# A minibinder against acyl-coenzyme A thioesterase 13

The starting design is an 86-residue helical minibinder that sits against acyl-coenzyme A thioesterase 13 from a flowering plant. All structures and binding outcomes here come from computation, not measurement.

Target sequence: MENARESLQLAKEESDRVSQLTFPPHRPHLDSSFYEYYALRGIRVDRVEAGYVSCTFKVPSRLIDRNGNLASGAVANLVDEMGGALVHVEGLPMNVSVDMSISYLSTAKLDDELEIVSTLLGRKGGYSGTLVIVRNKLTGELIAEGRHSLFGKHASKM

Starting design: SRRRRRVYRLAGIAALRLLSETQGIVALGLLKSWNFELADRVLAGASEEELEAYIEEIAEYARERYGPEVGEKVRRVMREVVREAQ

Binder helix 1 lays I13, L16 and L19 across a hydrophobic patch formed by target I43, V53, A85 and V89. At one end, its R5 pairs with target E90, and at the other its S20 hydrogen-bonds to the backbone of target V45. The following loop meets target G42 and S32, helix 2 reaches target H88, and helix 3 touches the target loop at L30 to S32.

Each step mutates the baseline, meaning the best design so far.

## The helix faces and the connecting loop

Step 1. With L19W + F36L + R65E, the complex is predicted to stay about as strong as before. In helix 1, tryptophan keeps the leucine's contact with target I43 and also reaches L40. In helix 2, L36 trades target H88 and P93 for M94, while position 65 in helix 3 remains peripheral. Gains and losses may cancel, and the starting design remains the baseline.

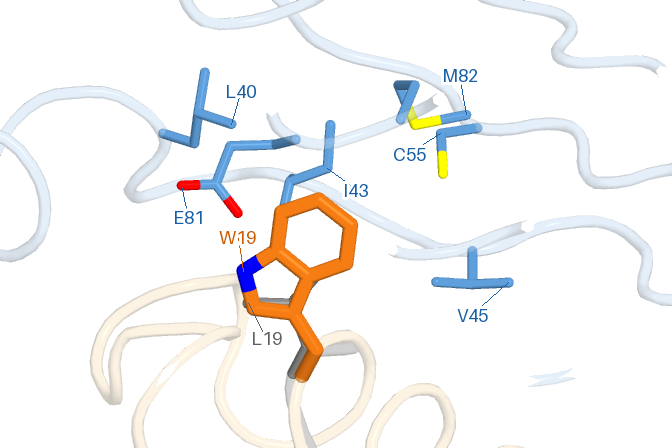
L19W, with the old side chain in gray, the new one in orange, and target residues including L40, I43 and V45 in blue. Throughout, dashed lines are the polar contacts of just the one model drawn; the text goes by what most predictions agree on, which may be fewer bonds.

Step 2. As for A27S + S33D, this binder is predicted to hold the target more tightly. In the loop, S27 keeps alanine's backbone hydrogen bond to target S32, adds a bond to the backbone of target S33 and rests against E36. In helix 2, D33 hydrogen-bonds to target H29, which serine only grazed. Both changes plausibly suit this polar surface, and they are carried forward together.

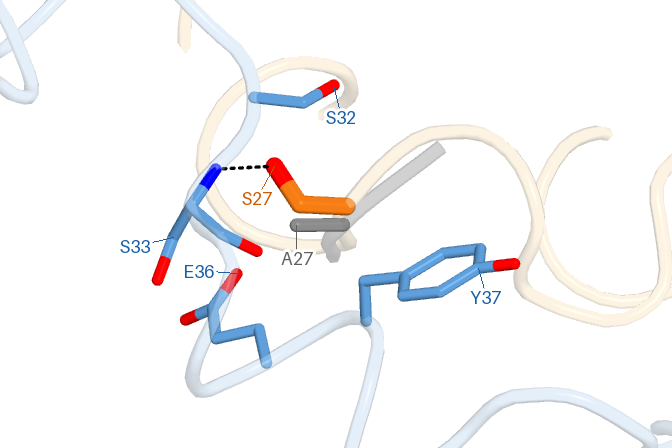
A27S beside target S32, S33, E36 and Y37.

Step 3. Variant D33S + V42L, assessed against the target, shows a loss in predicted affinity. Serine still hydrogen-bonds to target H29 but fits against it less closely, and binder R5 loses its salt bridge to target E90. Position 42 in helix 2 has no lasting target contact with either side chain, so any effect there is probably indirect. Neither mutation is kept.

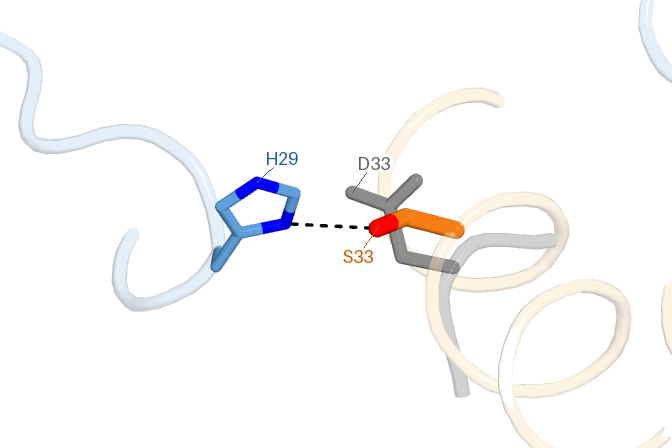
D33S beside target H29.

Step 4. Against this target, the I13M + K32L variant is modelled to be about as good a binder as the baseline. Methionine extends the helix 1 contact from target V89 to V48. Leucine in helix 2 still leans on target H88 but cannot make lysine's hydrogen bond. The trade of polar for hydrophobic contact brings no clear benefit, and the baseline stands.

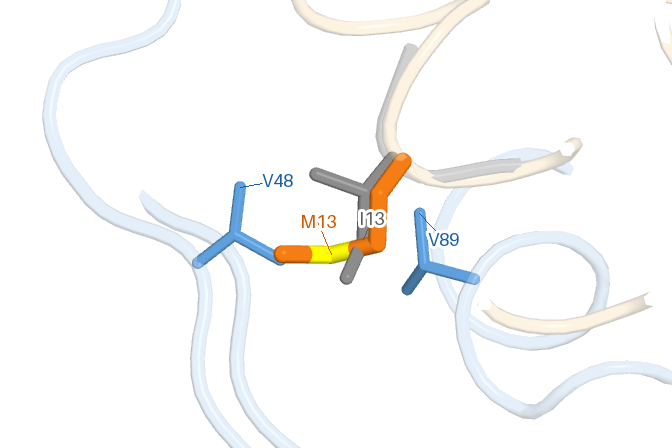
I13M with target V48 and V89.

Step 5. Relative to the baseline, S20I + Q23H is predicted to bind far worse. Binder S20 had bonded to the backbone of target V45, and loop residue Q23 to that of target G42. The variant cannot be placed reliably, so its contacts are unknown. A branched hydrophobe at position 20 may be a poor neighbor for the strand's polar backbone, though histidine could also contribute. Both are dropped.

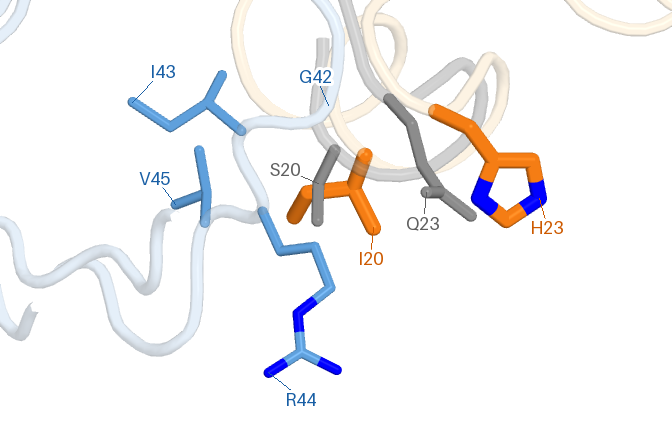
S20I + Q23H with target G42, I43, R44 and V45.

Step 6. Summed up briefly, the prediction for Q23N + L30D is much worse. N23 preserves the contacts with target G42. In helix 2, however, D30 nearly loses the leucine's hold on target D31 and S32, and binder S27 loses its bonds to target S32 and S33. A carboxylate beside target D31 may repel that loop. The baseline is unchanged.

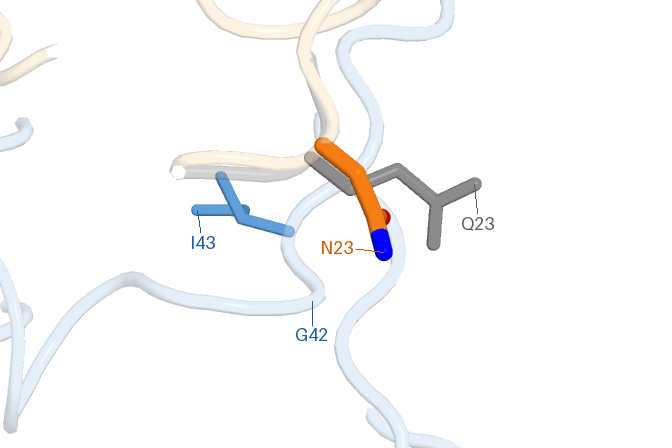
Q23N beside target G42 and I43.

Step 7. Owing to S20A + G29L, the modelled complex weakens sharply, and no dependable binding arrangement emerges. Alanine removes the hydroxyl that served the backbone of target V45. Leucine adds bulk where the helix 2 backbone comes close enough to hydrogen-bond to target E36. Either could be responsible, and neither is retained.

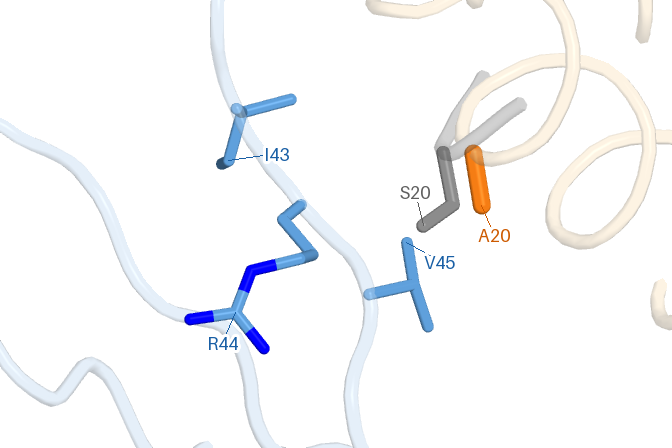
S20A with target I43, R44 and V45.

## The polar rim and the target strand

Step 8. As for R5Q + Y66I, the binder is expected to hold the target much as the baseline does. Glutamine in helix 1 gives up the salt bridge to target E90, but also removes a positive charge near target R123. Isoleucine in helix 3 loses tyrosine's hydrogen bond to target S32. These outer contacts appear dispensable, though the pair is not adopted.

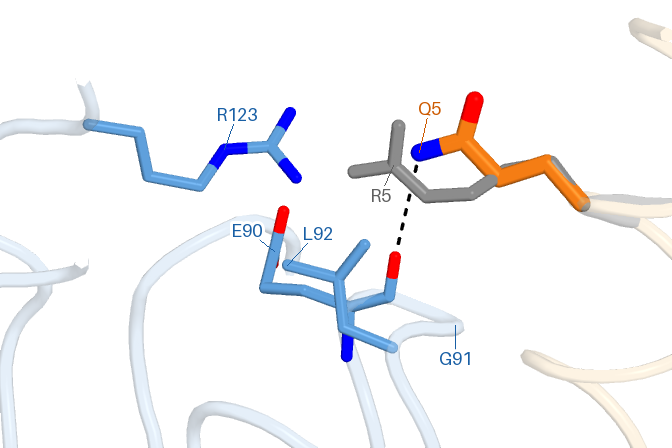
R5Q with target E90, G91, L92 and R123.

Step 9. Variant K32Q + D33S, assessed against the target, shows essentially no change in computed affinity. Both helix 2 positions keep their hydrogen bonds, Q32 to target H88 and S33 to target H29. Since D33S is tolerated here, the loss in step 3 may owe something to V42L or to that combination. The baseline keeps K32 and D33.

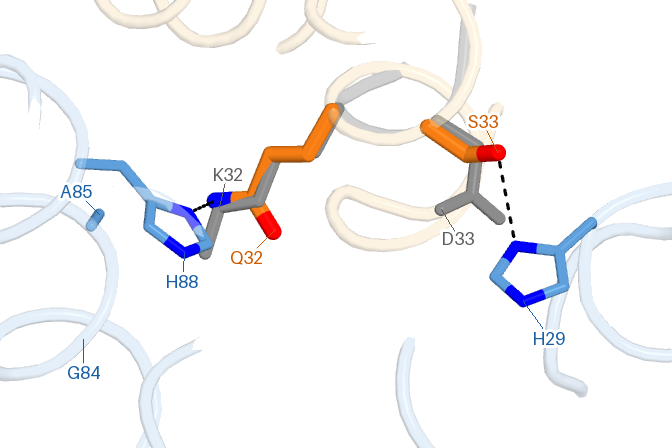
K32Q + D33S with target H29, G84, A85 and H88.

Step 10. Against this target, the S20D + Y66L variant is predicted to be a better binder than the baseline. Aspartate preserves serine's hydrogen bond to the backbone of target V45 and adds a salt bridge to target R44. L66 loses the bond to target S32, as I66 did in the neutral step 8. The new charge pair is therefore the likelier source of the gain, although it is not tested alone. Both mutations enter the baseline.

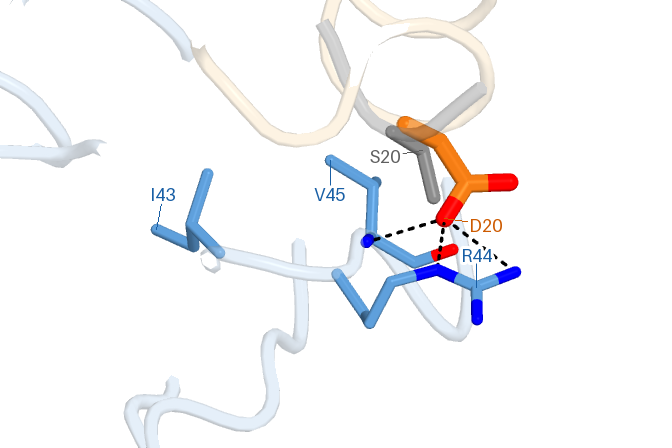
S20D with target I43, R44 and V45.

## The hydrophobic patch and its borders

Step 11. Relative to the baseline, L28H + G29Y is expected to bind worse. Both helix 2 positions keep their backbone bonds to target E36, while histidine adds contact with target A85 and tyrosine bonds to target H29. These added contacts do not explain the loss. Burying a polar ring or replacing a closely fitted glycine may carry a cost. The pair is discarded.

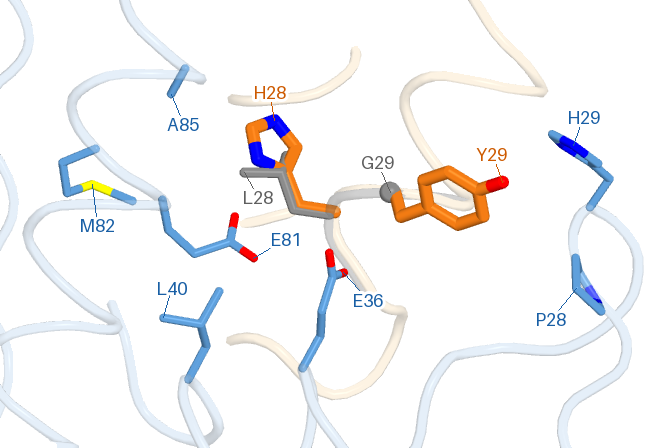
L28H + G29Y with target residues including H29, E36, L40 and A85.

Step 12. In short, the prediction for G12P + L30V + Y61F is far worse. In helix 1, proline presses on target H88 and V89, which glycine only skimmed, while binder I13 and L16 lose V89. Binder V30 still meets target D31 and S32, and F61 in helix 3 lacks the hydroxyl that bonded to the backbone of target L30. Proline may distort or lift helix 1, but the effects cannot be separated. None is kept.

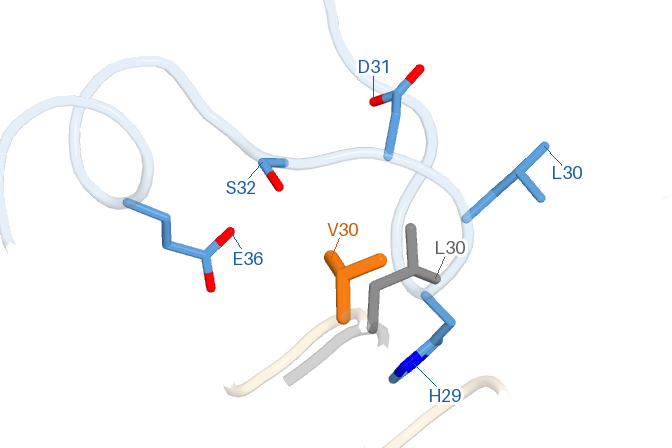
Binder L30V with target H29, L30, D31, S32 and E36.

Step 13. Owing to G12V + L28Y, the complex is predicted to weaken greatly. Valine, like proline, meets target H88 and V89, and tyrosine adds contact with target A85 and a bond to H88. Meanwhile binder I13 loses target V89, and binder L16 loses target V53 and A85. The recurring pattern suggests that bulk at position 12 wedges helix 1 off the patch, perhaps helped here by tyrosine. The baseline stands.

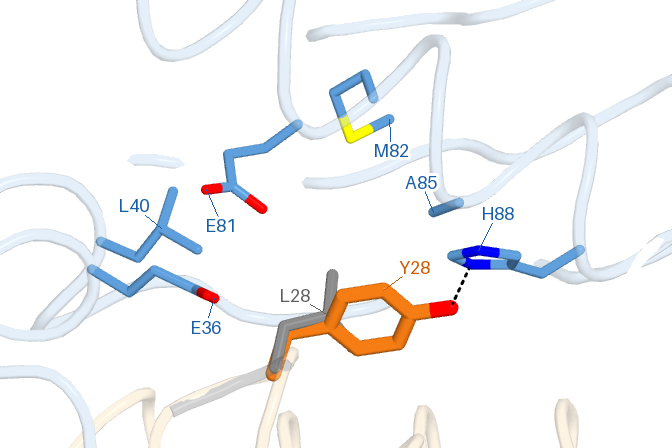
L28Y with target residues including E36, A85 and H88.

Step 14. As for L16F + L19F, this binder is predicted to hold the target far more loosely, with no trustworthy placement. In the baseline, L16 nestles among target V48, V53, A85 and V89, and L19 lies against target I43 and V45. Since position 19 accepts tryptophan in step 1, crowding at the more enclosed position 16 is the likelier problem. Both leucines stay.

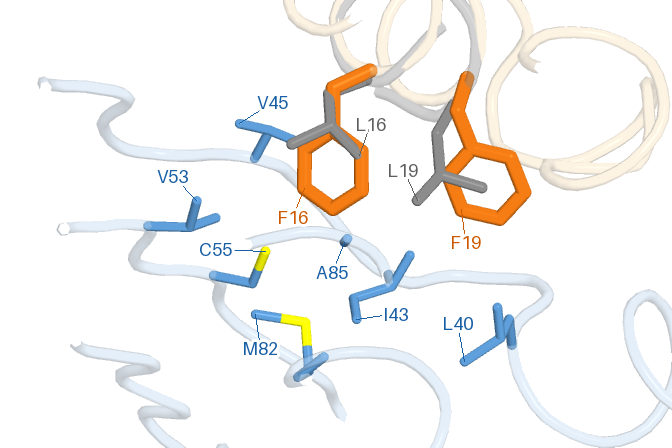
L16F + L19F with target residues including I43, V45, V53 and A85.

Step 15. Variant R5A + L28F, assessed against the target, shows about the same predicted affinity. Alanine largely gives up target G91 but removes the like charge near target R123. F28 loses the backbone bond to target E36 and gains contact with A85. An aromatic ring thus seems to fit at 28, which points to ring polarity or the glycine replacements in steps 11 and 13. The baseline does not change.

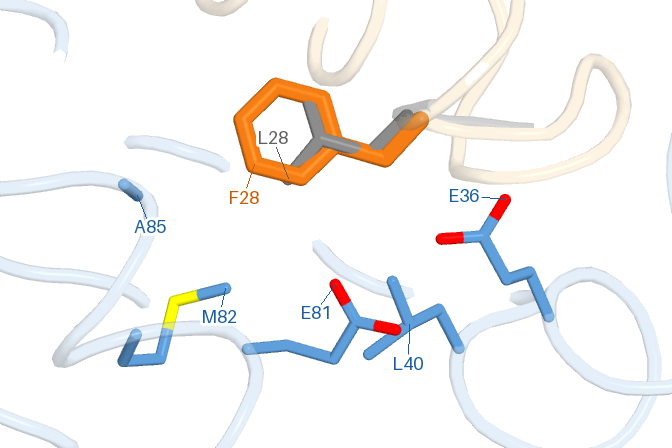
L28F with target E36, L40, E81, M82 and A85.

## The connecting loop and the ends of helix 1

Step 16. Against this target, the Q23E + I25L + K32N variant is computed to be a better binder than the baseline. In the loop, E23 keeps the backbone bond to target G42 and adds a salt bridge to R44 and a backbone bond to R41. L25 settles against target Y37 and R41, which isoleucine only brushed. N32 preserves lysine's contacts with target H88. The loop changes probably supply the gain through charge pairing and a closer fit, and all three mutations are carried forward.

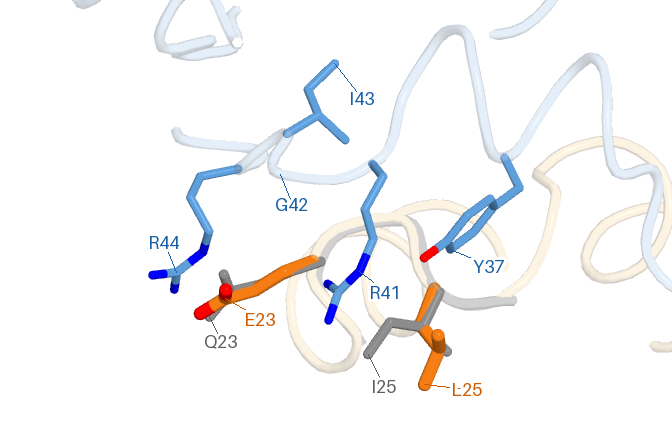
Q23E + I25L with target residues including Y37, R41, G42 and R44.

Step 17. Relative to the baseline, E23L + L25Q is predicted to bind worse. L23 retains the backbone bond to target G42 but cannot pair with the charge of R44, and Q25 makes only glancing contact with target Y37 and R41. Backbone bonds from binder D20 and T22 also disappear. This supports a preference for an acid at 23 and a hydrophobe at 25, so both remain.

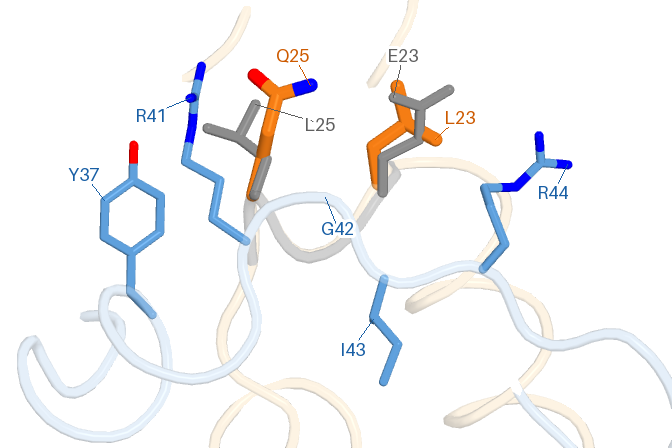
E23L + L25Q with target residues including Y37, R41, G42 and R44.

Step 18. Put briefly, the prediction for R4Y + R5E + L19G is much worse, and the binder finds no reliable position. All three lie in helix 1, where R4 had only grazed target K157. E5 replaces the salt bridge to target E90 with a potential repulsion, while G19 removes the side chain covering target I43 and V45 and may loosen the helix. These are plausible causes, none tested alone, and the variant is dropped.

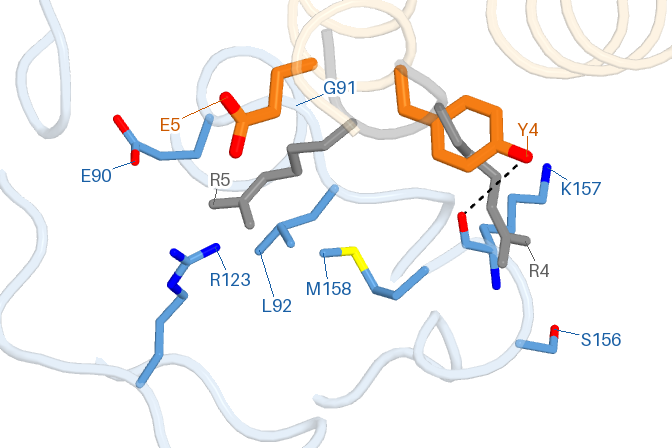
R5E + R4Y with target residues including E90, R123 and K157.

## The whole interface

The best design is the baseline from step 16. It carries S20D + Q23E + I25L + A27S + K32N + S33D + Y66L and is predicted to bind far better than the start, with a confidently modelled interface.

Final design: SRRRRRVYRLAGIAALRLLDETEGLVSLGLLNDWNFELADRVLAGASEEELEAYIEEIAEYARERLGPEVGEKVRRVMREVVREAQ

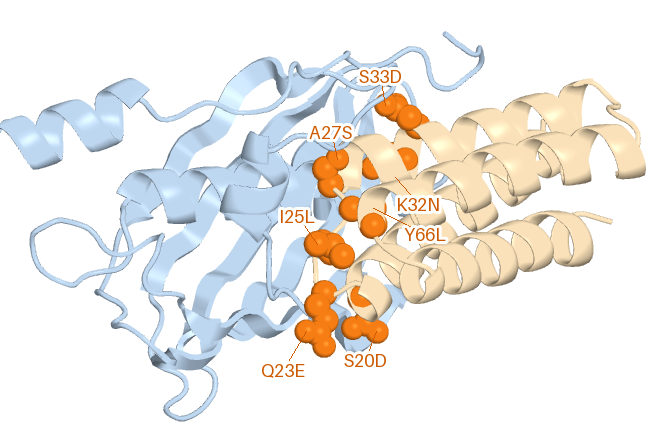
The final complex, with the target in pale blue, the binder in pale orange and side chains that differ from the start as orange spheres.

The predictions favor a hydrophobic helix face, with binder I13, L16 and L19 covering the target patch around I43, V45, V53 and V89. Beside it, they favor acids at binder 20 and 23 to pair with target R44, with position 20 also bonding to the strand backbone. Leucine at binder 25 suits target Y37 and R41, serine at 27 suits target S32 and S33, and a small polar residue at 33 suits target H29. Binder positions 32 and 66 are permissive, and position 5 accepts neutral replacements.

Because the mutations come in groups, each caution is an inference. The predictions favor keeping glycine at binder 12 and 29, and avoiding a nonpolar residue at 20, an aromatic at 16, glycine at 19, a polar ring at 28, and acids at 5 or 30, where they would face target E90 or D31.